Client: The target is a DUF1566 domain-containing protein from Betaproteobacteria: MTARESIISQLAEGEVYIGSITNADGAGHHVILLPGDVEKTWTEAMKWAKEAGGDLPNRVEQALLYANHSDRFKKDWYWSNQKDEDGFAWYQYFLNGSQSGISQYYRLRAVAVRRLPIQ

The starting binder is a nanobody, numbered sequentially: EVQLVESGGGLVQPGGSLRLSCAASGFTISKNIMSWVRQAPGKGLEWIGRIWPDGSTKYNPSLQSLVTISRDNSKNTLYLQMNSLRAEDTATYYCARDEGPDFSHEYWGQGTTVTVSS

Consultant: The structures and the effect of every edit are computed predictions, not measurements.

Client: What does I33→S do in the binder's CDR1?

Consultant: I33 rests against target I102 and Y106, with a backbone hydrogen bond to Y106. The edit is predicted to be harmful. The variant has no reliable pose, but serine probably offers too little nonpolar surface.

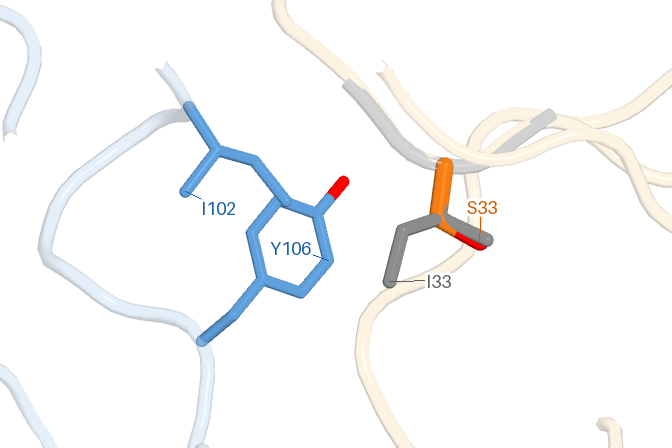
I33→S overlaid on the parent's pose by target I102 and Y106, with the old side chain gray, the new orange and the target blue. In every panel, a dashed line is a polar contact in that particular model; only those that persist from model to model count as bonds in the text.

Client: And D54→I, in CDR2?

Consultant: D54 hydrogen-bonds to target W77 and Y91, and also meets Y91 through packing and a backbone hydrogen bond. Isoleucine is predicted to be very harmful. No dependable pose emerges, plausibly because a hydrocarbon side chain cannot accept hydrogen bonds.

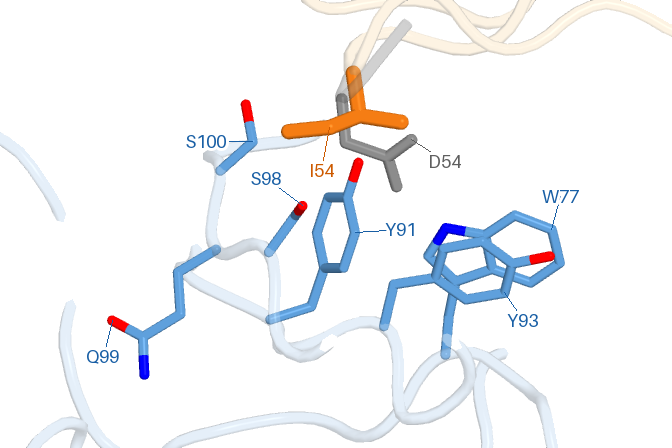
D54→I beside target W77, Y91 and Y93.

Client: What about D54→S, at that same contact with target W77 and Y91?

Consultant: That is predicted to be very harmful too, leaving the placement uncertain. Serine can hydrogen-bond, but may be too short to bridge both partners.

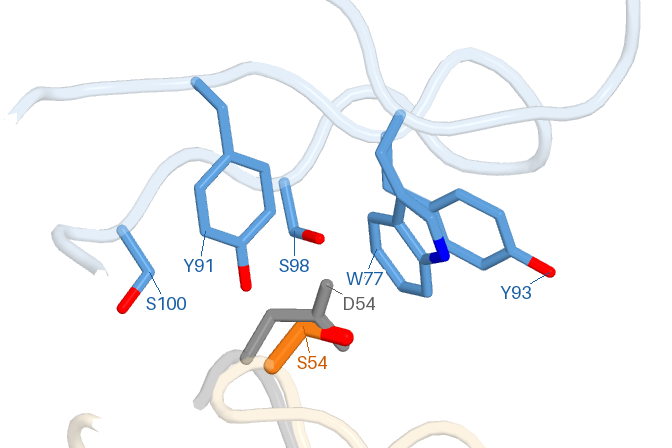
D54→S near target W77, Y91 and Y93.

Client: And D54→N?

Consultant: Replacing the aspartate that bridges target W77 and Y91 is again predicted to be very harmful, with no trustworthy pose. Asparagine is similar in size, so the charge, or having two acceptor oxygens, seems to matter.

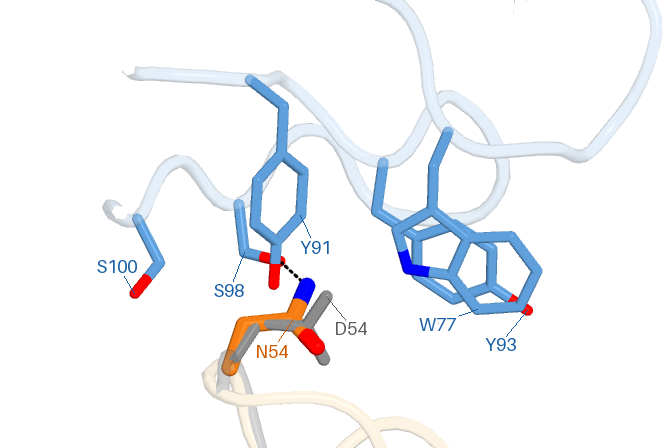
D54→N with target W77, Y91 and Y93.

Client: How does N32→R fare in CDR1?

Consultant: N32 hydrogen-bonds to target Y106. Arginine is predicted to be strongly harmful. Its contacts cannot be assigned, though a long, charged side chain may fit poorly here.

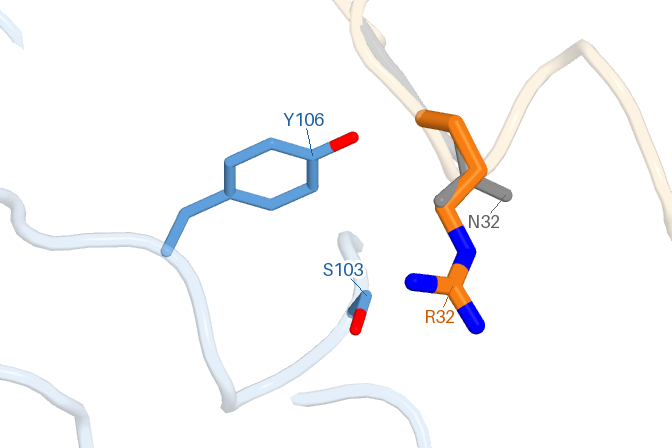
N32→R overlaid on the parent's pose by target S103 and Y106.

Client: What about P53→Q/D98→I?

Consultant: P53 in CDR2 sits against target Y91 and I102, while D98 in CDR3 makes a backbone hydrogen bond to target Y106. Together the edits are predicted to be very harmful, and the pose is unresolved. Losing proline's compact ring may matter, but neither edit can be blamed alone.

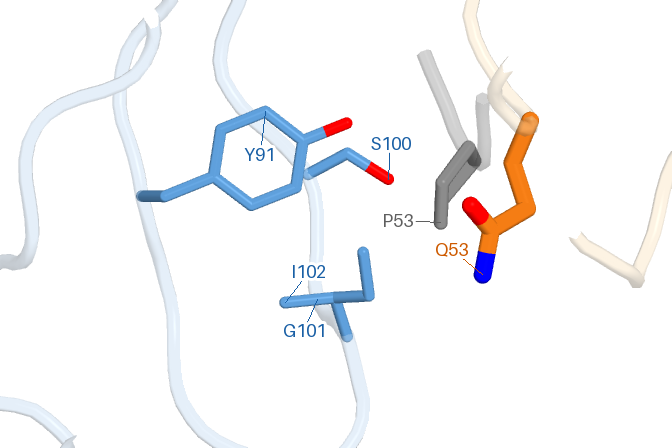
P53→Q beside target Y91 and I102.

Client: And W52→L, in CDR2?

Consultant: W52 leans on target W77. Leucine is predicted to be very harmful. There is no convincing pose, which suggests that a smaller hydrophobic group cannot replace the broad indole ring.

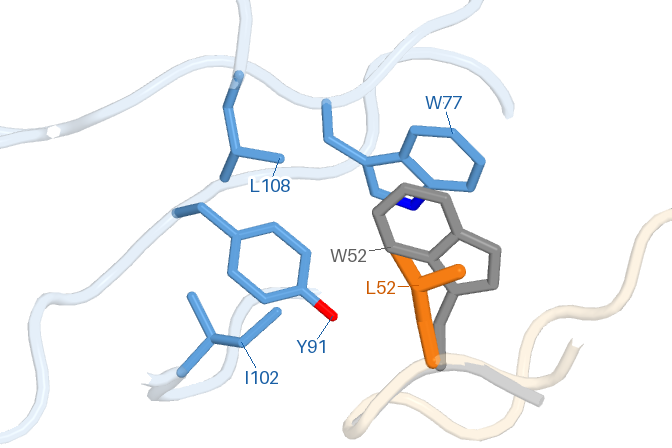
W52→L among target W77, Y91, I102 and L108.

Client: What happens with D54→E?

Consultant: The parent's aspartate bonds to target W77 and Y91, and glutamate is predicted to be helpful. It keeps those bonds and adds packing against target Y93 and S98, probably because the extra methylene gives the same acidic group more reach. This variant becomes the parent.

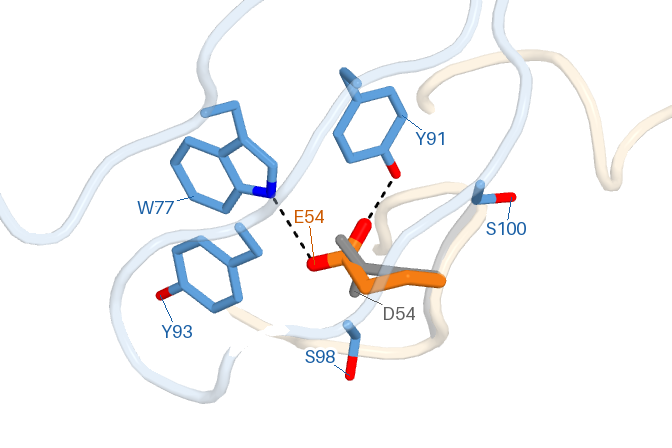
D54→E with target W77, Y91, Y93 and S98.

Client: And E54→V?

Consultant: E54 bonds to target W77 and Y91 and lies against Y91, Y93 and S98. Valine is predicted to be very harmful. It yields no reliable pose, consistent with a need for a carboxylate here.

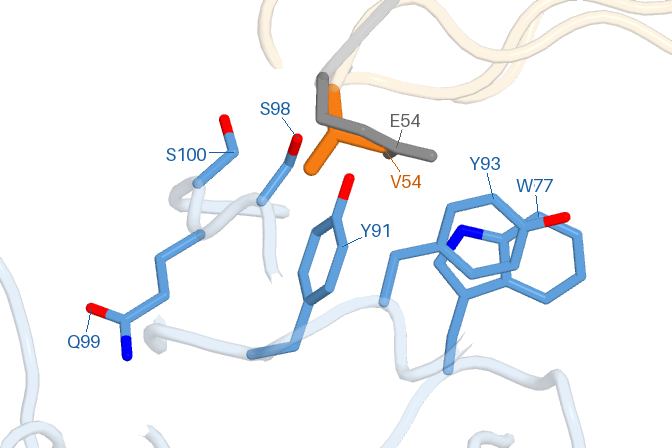
E54→V overlaid on the parent's pose by target W77, Y91 and Y93.

Client: What does K58→Y do?

Consultant: K58, in CDR2, lies against target W77. Tyrosine is predicted to be helpful. It keeps that contact and hydrogen-bonds to target Y93, while binder W52 gains packing against target Y91, I102 and L108. A ring bearing a hydroxyl seems to suit this aromatic patch, and the edit carries forward.

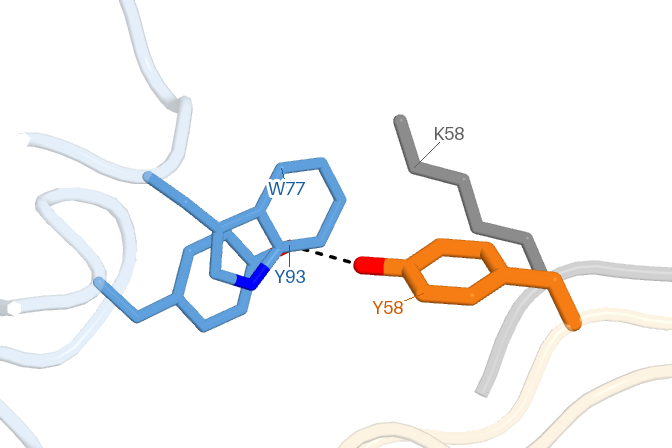
K58→Y beside target W77 and Y93.

Client: How about S30→T/I33→W, both in CDR1?

Consultant: S30 only grazes target G101, whereas I33 fits against target I102 and Y106. The pair is predicted to be very harmful, with no clear placement. Tryptophan may crowd the site, although its effect is not isolated.

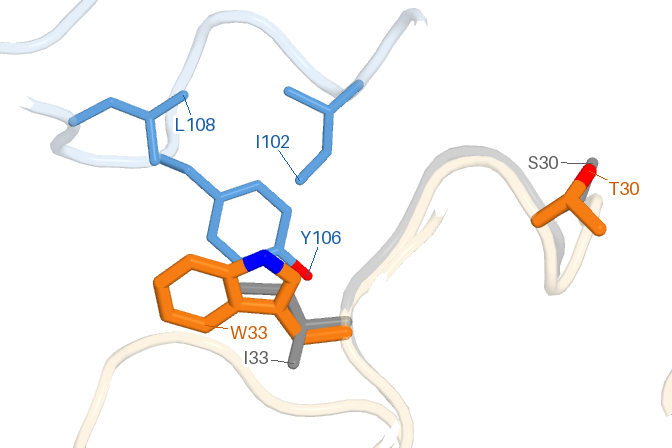
S30→T/I33→W with target I102, Y106 and L108.

Client: And N32→Y/D98→A?

Consultant: Both old residues meet target Y106, N32 by a hydrogen bond and packing, D98 by a backbone hydrogen bond. This combination is predicted to be very helpful and becomes the parent. Y32 now rests on target F88 and S103, and A98 keeps the backbone bond. In CDR3, P101 gains packing and a backbone hydrogen bond with target R107, and binder D102 forms a salt bridge to that arginine. The loop may settle better, but the credit belongs to the pair.

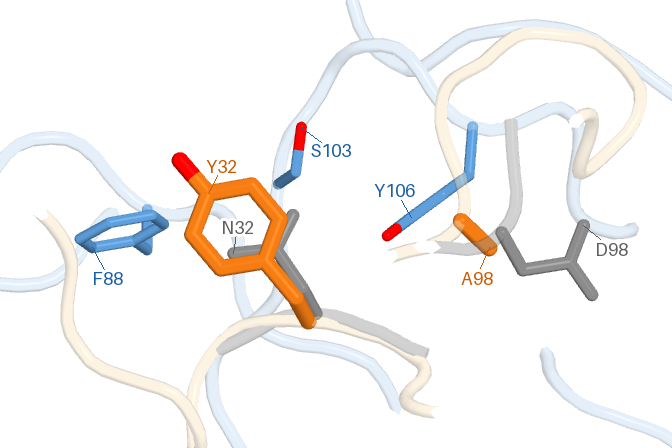
N32→Y/D98→A with target F88, S103 and Y106.

Client: What about P53→H?

Consultant: P53 nestles against target Y91 and I102. Histidine is predicted to be very harmful. No dependable pose remains; the larger ring may not fit, or CDR2 may need proline's rigidity.

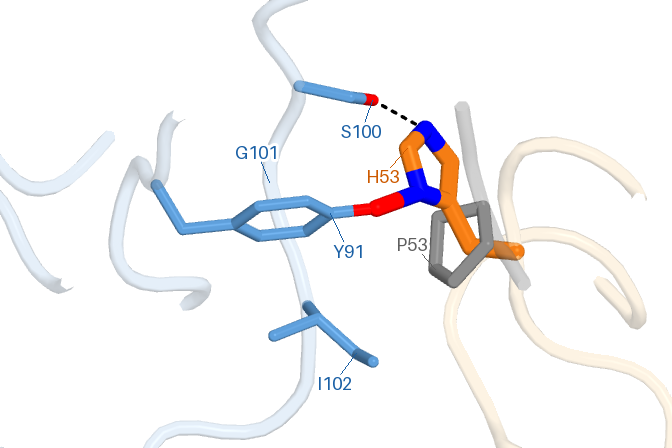
P53→H near target Y91 and I102.

Client: What does E54→D do in this parent?

Consultant: Here E54 hydrogen-bonds to target Y91 and touches Y93 and S98. Aspartate is predicted to be harmless, changing little. It loses the packing on target S98 but adds a hydrogen bond to W77 and a backbone one to S100, which may compensate. Either acid seems to serve in this setting, and the parent keeps E54.

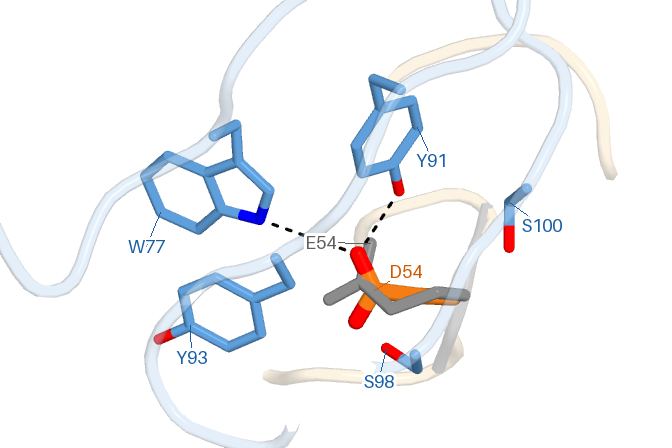
E54→D with target W77, Y91, Y93, S98 and S100.

Client: And W52→I/Y58→D?

Consultant: W52 contacts target W77, Y91, I102 and L108, while Y58 touches target W77 and bonds to Y93. Replacing both is predicted to be very harmful. I52 retains only target W77, and D58 has no stable contact. Binder I33 picks up target W77, but E54 loses a hydrogen bond to target Y91, and binder S56 leaves target Y93. Removing both rings probably loosens CDR2 as a whole.

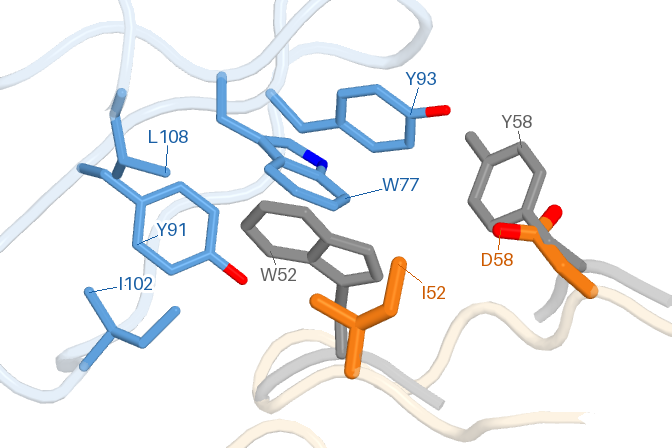
W52→I/Y58→D among target W77, Y91, Y93, I102 and L108.

Client: How does G100→R fare in CDR3?

Consultant: G100 just brushes target Y105 and Y106. Arginine is predicted to be harmful. It makes only glancing contact with target Y106 and R107, while binder P101 and D102 lose their hold on R107. The loop may need glycine's flexibility, or the two arginines may repel.

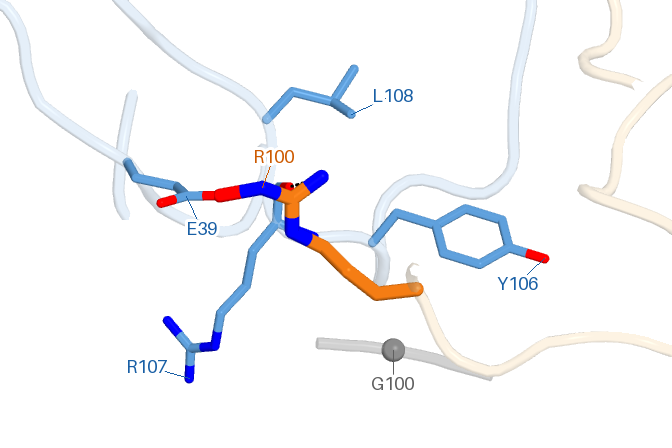
G100→R by target Y106 and R107, with the parent overlaid on the variant's pose.

Client: And S30→N/G100→R?

Consultant: S30 lightly touches target S100 and G101, as binder G100 does target Y105 and Y106. This variant is also predicted to be harmful. Both new residues stay peripheral. The backbone bond and salt bridge to target R107 disappear, as does binder F103's packing on target Y106. Given its effect alone, G100→R is the likelier cause.

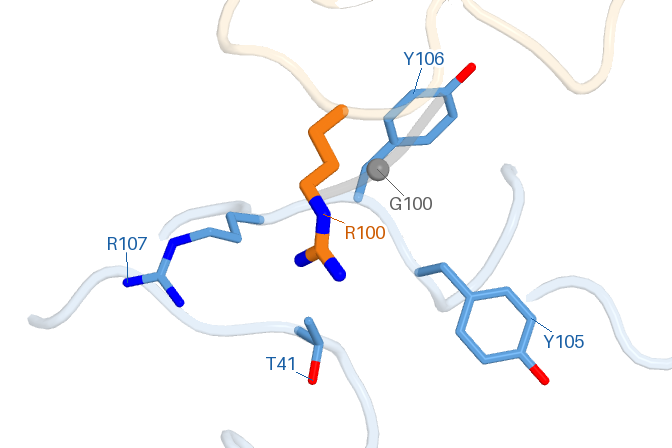
G100→R near target T41, Y105, Y106 and R107.

Client: What about K31→L/E99→V?

Consultant: K31 in CDR1 forms a salt bridge with target D84, lies on F88 and pairs its backbone with that of S103. E99 in CDR3 scarcely reaches target Y106. The edits are predicted to be very harmful, leaving no reliable pose. Losing the salt bridge is a plausible cause, though the two effects cannot be separated.

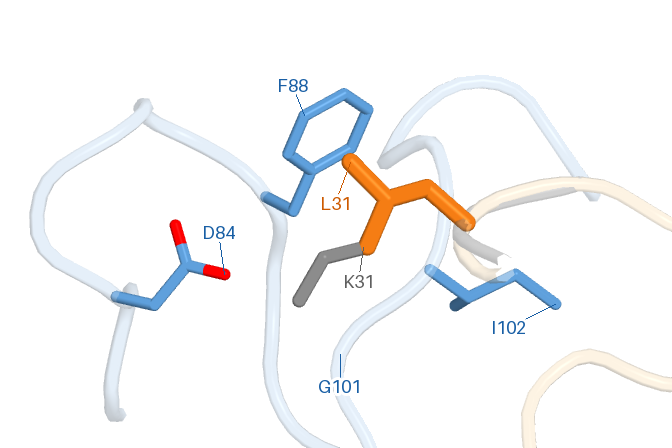
K31→L overlaid on the parent's pose by target D84 and F88.

Client: Which variant ranks highest overall?

Consultant: The one carrying N32→Y/D54→E/K58→Y/D98→A, predicted to be far better than the start, with a confidently modelled interface: EVQLVESGGGLVQPGGSLRLSCAASGFTISKYIMSWVRQAPGKGLEWIGRIWPEGSTYYNPSLQSLVTISRDNSKNTLYLQMNSLRAEDTATYYCARAEGPDFSHEYWGQGTTVTVSS

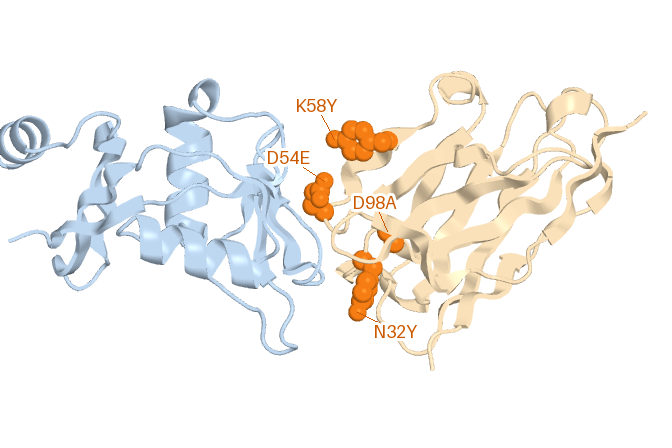
The final complex, with the target pale blue, the binder pale orange and side chains that differ from the start as orange spheres.

Client: So what does this target want from a binder?

Consultant: The predictions favor a CDR2 that covers target W77, Y91 and Y93, with tryptophan at 52, proline at 53, an acid at 54 and tyrosine at 58. In CDR1, they favor K31 opposite target D84, and hydrophobic I33 against target I102 and Y106. Binder Y32 and A98 are favored as a pair, with the tyrosine on target F88, and CDR3's P101 and D102 holding target R107.

They argue against neutral residues at binder position 54, serine at 33, an aliphatic replacement at 52, a bulky one at 53, and arginine at 32 or 100.